Student: How does an antibody grip a site that mixes small helical side chains, acidic groups and glycine-rich strands? The target is a YCII-related domain-containing protein from an Intrasporangiaceae bacterium.

Its sequence is: MPHYLLSVHHGDDNALPPGVDPESVYAAVEAFNQRLVEEGSMVFAGGLMPASTARLAHRGGEVTEGPKVQADEYMGGFWVVDVPDDQAALELAKAAVATGCSWAIEVRPFQAM

The starting antibody Fv is: VH: QVQLVQSGAEVKKPGSSVKVSCKASGGEFNNKVISWVRQAPGQGLEWMGWIVIFNGITNYAQKFQGRVIITADESSNTAYMELNSLKSEDTAVYYCAKIVYEGENIFSLDYARWFDIWGQGTMVTVSS VL: DIVLTQTPLSLPVSLGDQASISCRSSQSLLLSNGNNLLHWYLQKPGQSPKLLIYKASDRASGVPDRFSGSGSGTDFTLKISRVEAEDLGVYFCSQSLSISNYTFGAGTKLELK

Tutor: It has to cover nonpolar surface without leaving polar groups stranded. Every structure and change in binding here is a prediction, not a measurement. HC and LC mark the binder's heavy and light chains, and unmarked residues belong to the target. Numbering runs sequentially along each chain, and each round is compared with the working design, the best so far.

Student: Gain, loss or no change from HC F107L/Y111R?

Tutor: A large predicted loss. HC Phe107 starts against Val8, Ala45 to Gly47 and Gly77 to Trp79, while HC Tyr111 lies on Tyr26 and Glu30. Removing both rings may cost too much packing, but the variant has no reliable pose to inspect.

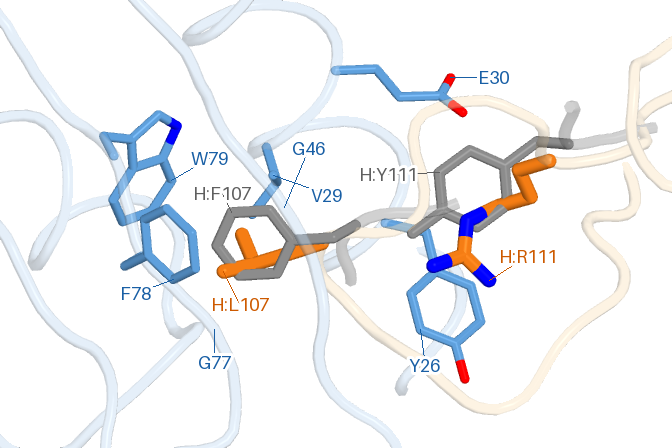
HC F107L/Y111R near target Tyr26, Glu30 and Trp79, with old side chains gray, new ones orange and target residues blue. Dashes in these pictures mark polar contacts in a single prediction; only those that persist from model to model count as bonds in the text.

Student: Suppose someone swaps in HC I106K/F107Y. Would that be an upgrade?

Tutor: No, a steep predicted downgrade. HC Ile106 sits among Val8, His10, Leu16, Tyr26 and Cys101, where burying lysine's charge is plausibly costly. The variant cannot be placed with confidence, and the tyrosine's own effect is hidden. The starting design stays.

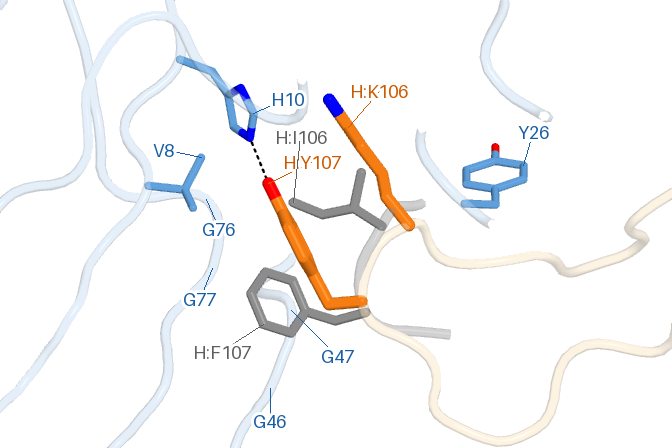
HC I106K/F107Y with target Val8, His10, Tyr26 and nearby glycines.

Student: What happens to binding with HC V33I/Y101W?

Tutor: It is predicted to improve. HC Ile33 keeps valine's contacts with Ser24 and Ala27 and reaches Glu23. HC Trp101 retains the backbone hydrogen bond to Glu23 and the packing on Glu23, Tyr26 and Ala27, then adds packing and a hydrogen bond to Glu30. Elsewhere, HC Trp50 meets Ala27 and HC Glu104 gains a backbone hydrogen bond to Tyr26. Both larger side chains seem to cover the helix better, and both are carried forward.

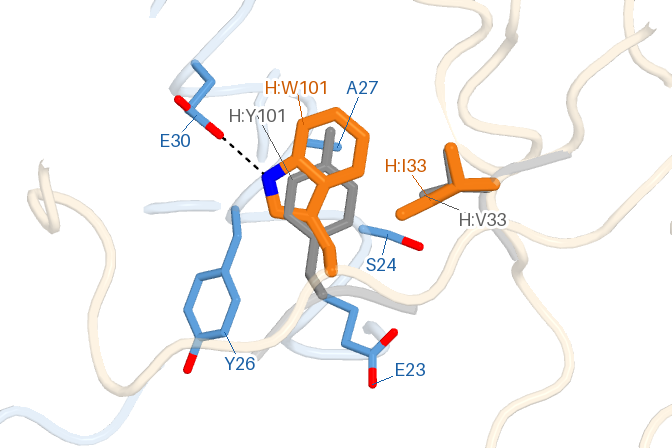
HC V33I/Y101W with target Glu23, Ser24, Tyr26, Ala27 and Glu30.

Student: Gain, loss or no change from HC I33V/F54K?

Tutor: A large computed loss. HC Val33 holds only Ala27, and HC Lys54 finds no lasting partner where phenylalanine covers Val20, Thr99 and Gly100. Contacts with Tyr26 and Leu16 also lapse elsewhere. A new salt bridge from HC Lys98 to Glu23 apparently cannot compensate.

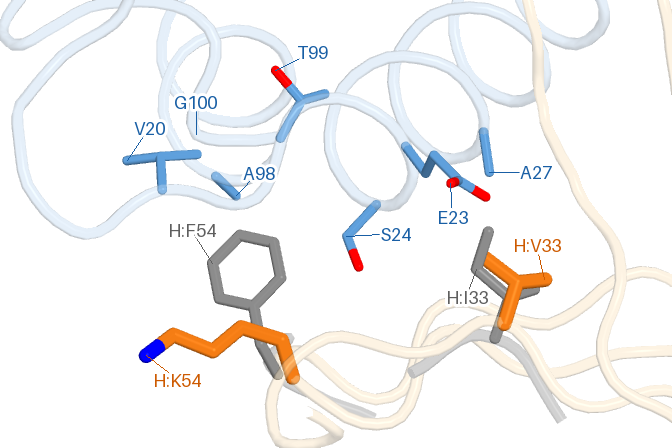
HC I33V/F54K with target Val20, Ser24, Ala27 and Thr99.

Student: Would HC F29Y/F107Y be an upgrade?

Tutor: Yes, a predicted upgrade. HC Tyr29 adds Val20 to the existing Asp21 and Pro22 contacts. HC Tyr107 gives up some of phenylalanine's packing, including Val8 and Trp79, but rests on Gly47, Gly76 and Gly77 and hydrogen-bonds to His10 and the backbone of Gly76 and Gly77. Glycines leave their backbone accessible, which may suit a ring tipped with a hydroxyl. Although HC Ile106 loses Val8, the pair enters the working design, with the credit undivided.

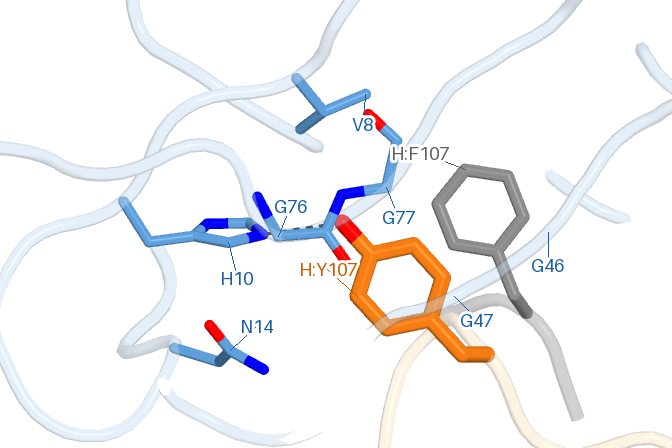
HC F107Y with target His10, Gly47, Gly76 and Gly77.

Student: What happens if we go with HC N55F/Y107M?

Tutor: Modelled binding gets weaker. HC Phe55 trades asparagine's hydrogen bond to the Ala98 backbone for broad packing, including Val20, Val25 and Ala28. HC Met107 touches Gly46, Gly47 and Trp79 but makes none of tyrosine's hydrogen bonds. The lost polar contacts may outweigh the added surface.

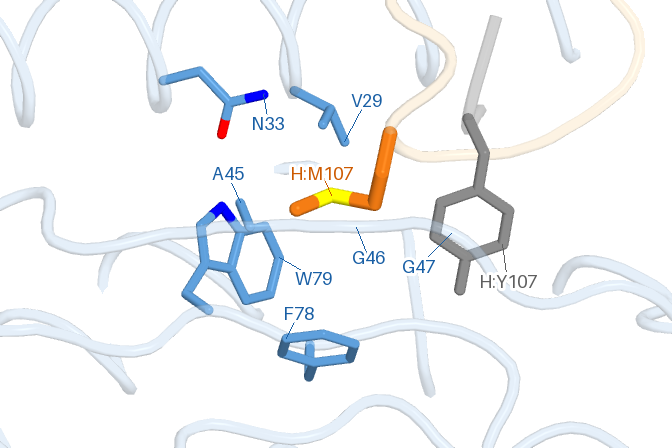
HC Y107M with target Gly46, Gly47 and Trp79.

Student: Gain, loss or no change from HC N59L/R113G?

Tutor: A large loss is expected. HC Asn59 only grazes Gln34, whereas HC Arg113 forms a salt bridge with Glu30. Glycine removes that charge and may loosen the loop, though without a dependable pose this remains inference.

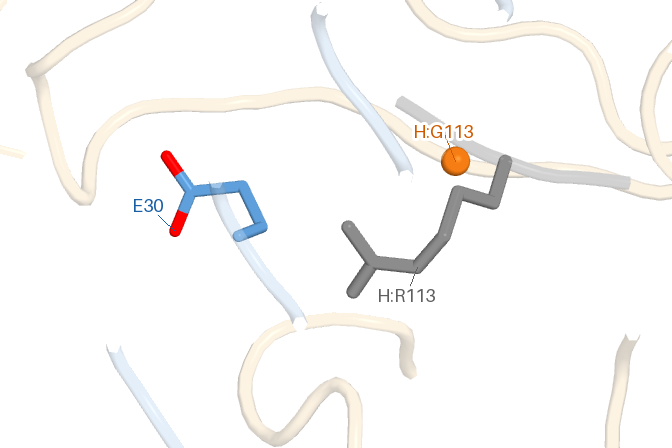
HC R113G with target Glu30.

Student: Suppose we swap in HC Y107G/Y111L. An upgrade?

Tutor: No, a severe predicted downgrade. HC Leu111 still meets Tyr26 and Glu30, as tyrosine does, but HC Gly107 has no persistent contact. Vacating the space beside the strands is the likelier cause, even though HC Ile106 picks up Val29 and Cys101.

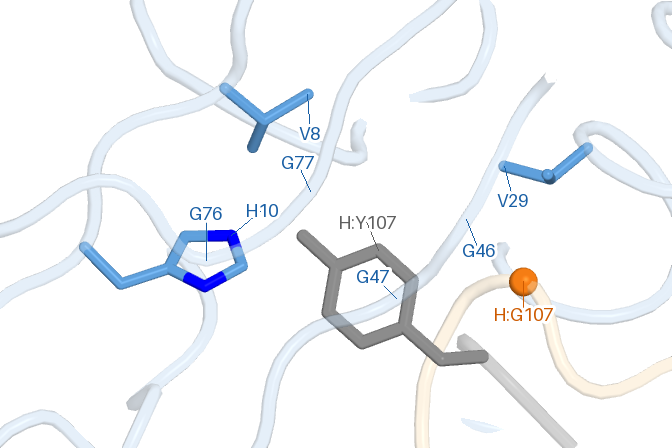
HC Y107G with target His10, Gly47, Gly76 and Gly77.

Student: What happens to binding with HC V52T/F54Y?

Tutor: It is predicted to weaken. HC Thr52 keeps valine's contact with Ser24, while HC Tyr54 keeps Val20 but loses Ser24, which phenylalanine touches in the current model. HC Tyr29 loses Val20 and HC Ile33 loses Ala27, although HC Asn55 gains a hydrogen bond to the Thr99 backbone. The added hydroxyls may unsettle the packing here.

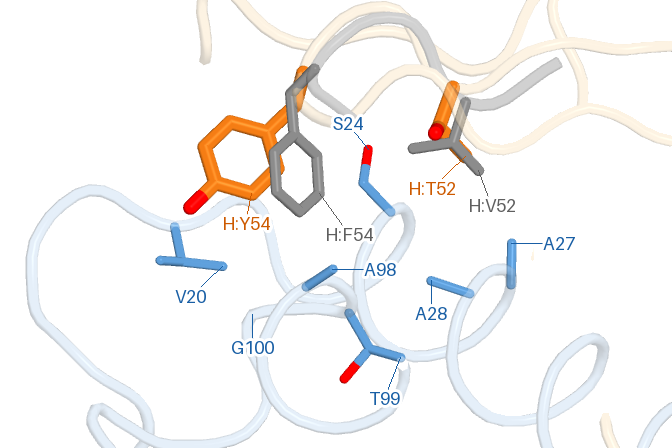
HC V52T/F54Y with target Val20, Ser24, Ala27 and Thr99.

Student: Gain, loss or no change from HC Y29R/W101H?

Tutor: A large modelled loss. Arginine replaces the ring lying along Val20 to Pro22, and histidine is probably too small to span Glu23 to Glu30 as tryptophan does. No trustworthy pose emerges to show which matters more.

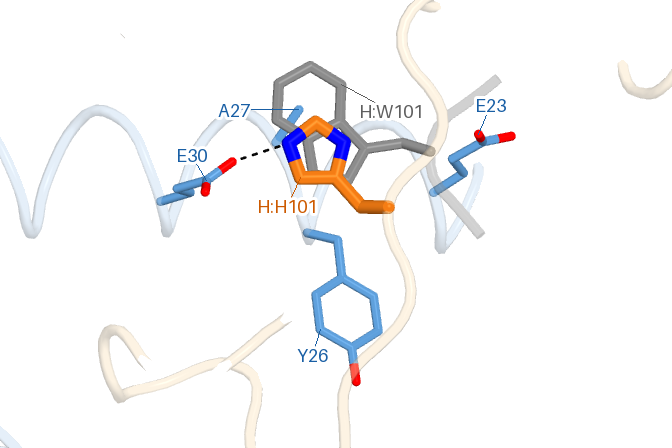
HC W101H with target Glu23, Tyr26, Ala27 and Glu30.

Student: Would swapping in HC I106V/Y111S be an upgrade?

Tutor: No, a major computed downgrade. HC Val106 keeps Leu16 and Tyr26 and exchanges Val25 for Val29. HC Ser111 hydrogen-bonds to Glu30 but loses the ring's packing there and on Tyr26. HC Tyr107 gains packing yet loses its bonds to His10 and Gly76, suggesting that its neighbours help position it.

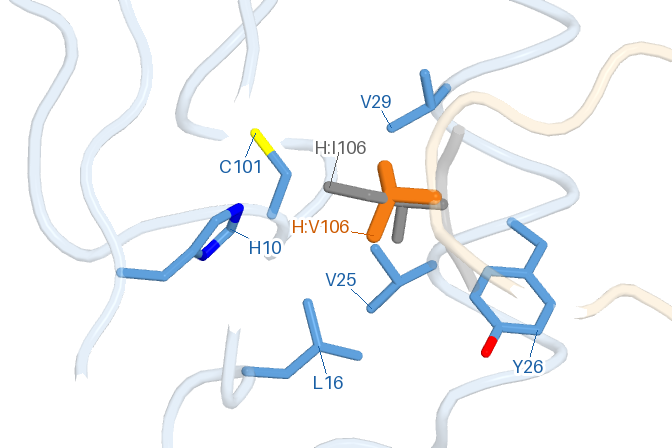
HC I106V with target Leu16, Val25, Tyr26 and Val29.

Student: What happens if we go with HC I106T/Y107N?

Tutor: Predicted binding gets much weaker. HC Thr106 hydrogen-bonds to His10 instead of nestling against Leu16, Val25 and Tyr26. HC Asn107 replaces tyrosine's bonds with ones to Asn33 and the backbone of Gly47 and Phe78. Further polar contacts form with Glu23 and Asn14. Such bonds must compete with water, so they may not repay the lost nonpolar burial.

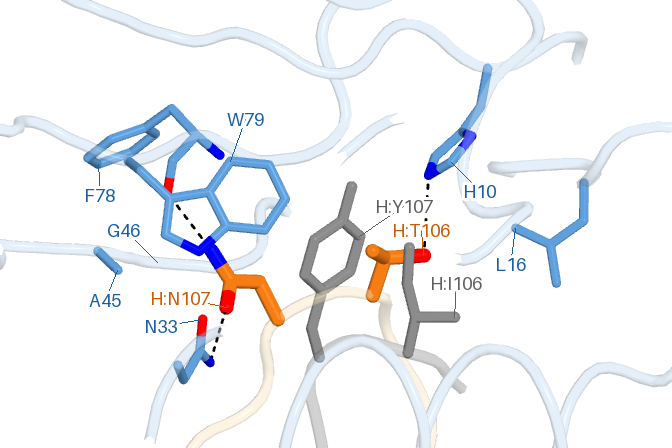
HC I106T/Y107N with target His10, Leu16, Asn33 and Phe78.

Student: Gain, loss or no change from HC W101F/I106K?

Tutor: A large predicted loss. HC Phe101 lacks the ring NH that tryptophan can offer Glu30, and HC Lys106 again brings charge to a mostly nonpolar patch. Neither variant with that lysine yields a convincing pose, which casts suspicion on it without isolating it.

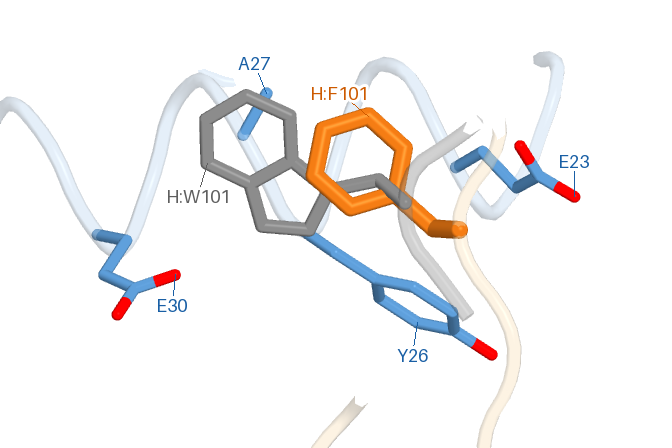
HC W101F laid onto the working design's pose, with target Glu23, Tyr26, Ala27 and Glu30.

Student: Suppose someone swaps in HC K32Y/I57Y. Is that an upgrade?

Tutor: No, more of a wash in the prediction. HC position 32 only brushes Ser24 with either residue. HC Tyr57 keeps Ala28 and adds Phe32, Thr99 and a hydrogen bond to the Ala95 backbone. Ser24 gains a bond with the HC Asn31 backbone but loses HC Phe54. The contacts don't explain the lack of benefit, and neither swap is kept.

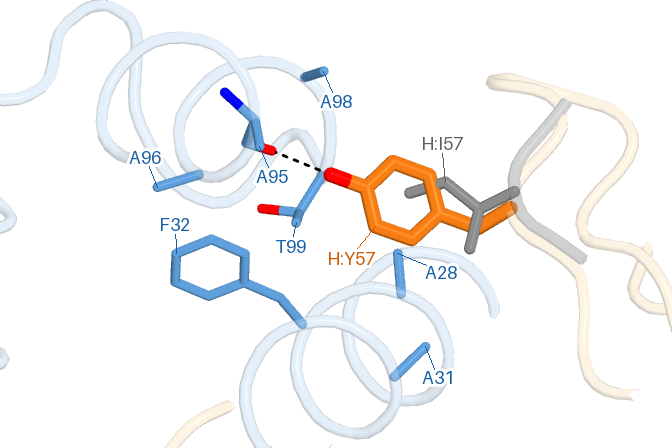
HC I57Y with target Ala28, Phe32, Ala95 and Thr99.

Student: What happens to binding with HC N105V/I106V?

Tutor: It is expected to weaken sharply. HC Val105 loses asparagine's faint touch on Tyr26, and HC Val106 keeps Leu16 but lets go of Val25 and Tyr26. HC Tyr107 gains nonpolar contacts while losing its bonds to Gly76 and Gly77. Shortening its neighbour may again disturb how that ring sits.

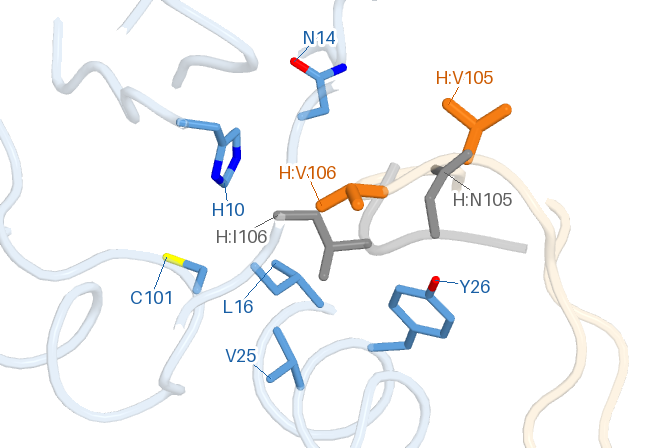
HC N105V/I106V with target Leu16, Val25 and Tyr26.

Student: Gain, loss or no change from HC V52I/I57M?

Tutor: A predicted gain. HC Ile52 extends from Ser24 to Ala27 and Ala28, HC Met57 preserves the Ala28 contact, and HC Ile106 picks up Cys101. An extra carbon at HC position 52 plausibly fills room above the small alanines, though methionine may contribute too. Both swaps join the working design.

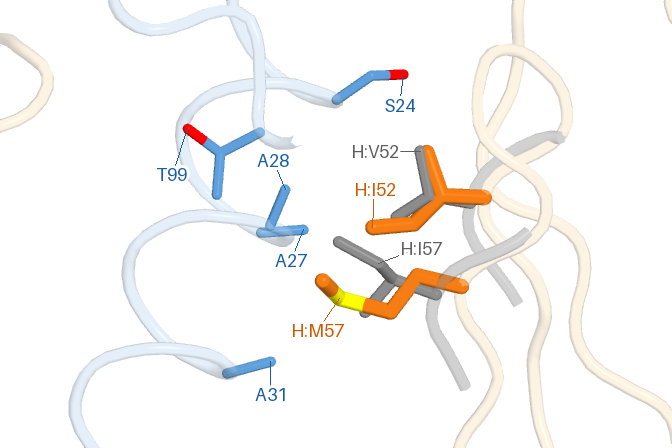
HC V52I/I57M with target Ser24, Ala27 and Ala28.

Student: Would HC F54Y/LC I99P be an upgrade?

Tutor: No, a computed downgrade. HC Tyr54 again keeps Val20 and loses Ser24. LC Pro99 reaches only Glu30, whereas isoleucine also covers Ala31 and Gln34. Either retreat from the helix could be responsible, and neither swap is kept.

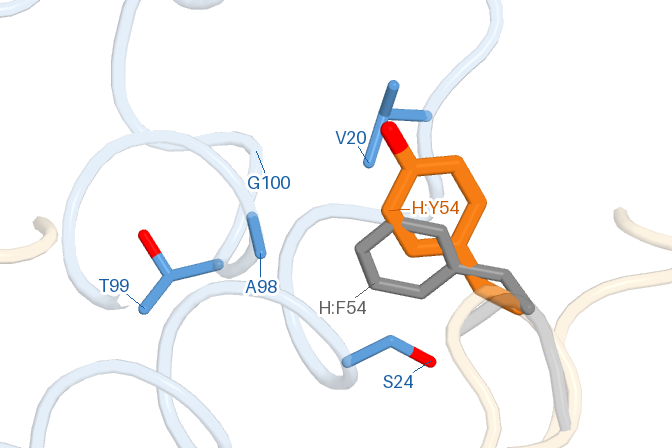
HC F54Y with target Val20, Ser24 and Ala98 to Gly100.

Student: Which design comes out best overall?

Tutor: The one carrying HC F29Y/V33I/V52I/I57M/Y101W/F107Y. It is predicted to bind far better than the start, and its interface is modelled with confidence.

Its sequence is: VH: QVQLVQSGAEVKKPGSSVKVSCKASGGEYNNKIISWVRQAPGQGLEWMGWIIIFNGMTNYAQKFQGRVIITADESSNTAYMELNSLKSEDTAVYYCAKIVWEGENIYSLDYARWFDIWGQGTMVTVSS VL: DIVLTQTPLSLPVSLGDQASISCRSSQSLLLSNGNNLLHWYLQKPGQSPKLLIYKASDRASGVPDRFSGSGSGTDFTLKISRVEAEDLGVYFCSQSLSISNYTFGAGTKLELK

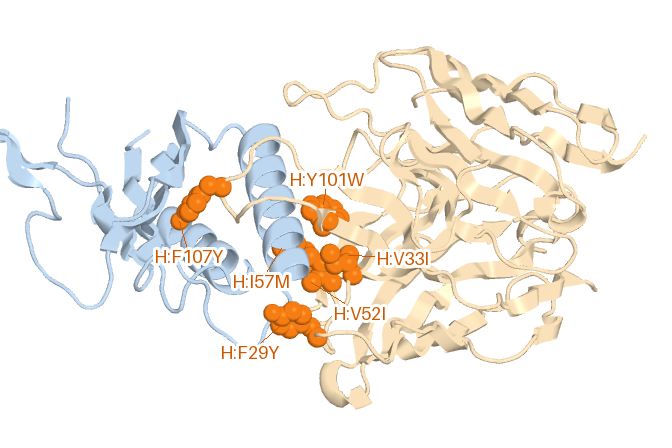
The whole final complex, with the target pale blue, the binder pale orange and side chains that differ from the start as orange spheres.

Student: So what does this target want from a binder?

Tutor: The predictions favor an interface centred on the third HC binding loop. That means tryptophan at HC 101 along the helix, isoleucine at HC 106 against Leu16, Val25 and Tyr26, and tyrosine at HC 107 bonding to His10 and the glycine backbone. A ring at HC 111 and a positive charge at HC 113 engage Glu30.

Around that core, they favor tyrosine at HC 29 by the Val20 loop, asparagine at HC 55 for the Ala98 backbone, and nonpolar cover for the helix: isoleucines at HC 33, HC 52 and LC 99, phenylalanine at HC 54 and methionine at HC 57.

Because the swaps come in pairs, each single preference is an inference. Still, the predictions argue against shrinking the core side chains, putting charge or polarity at HC 54 or HC 106, and trading close packing for hydrogen bonds from small polar residues.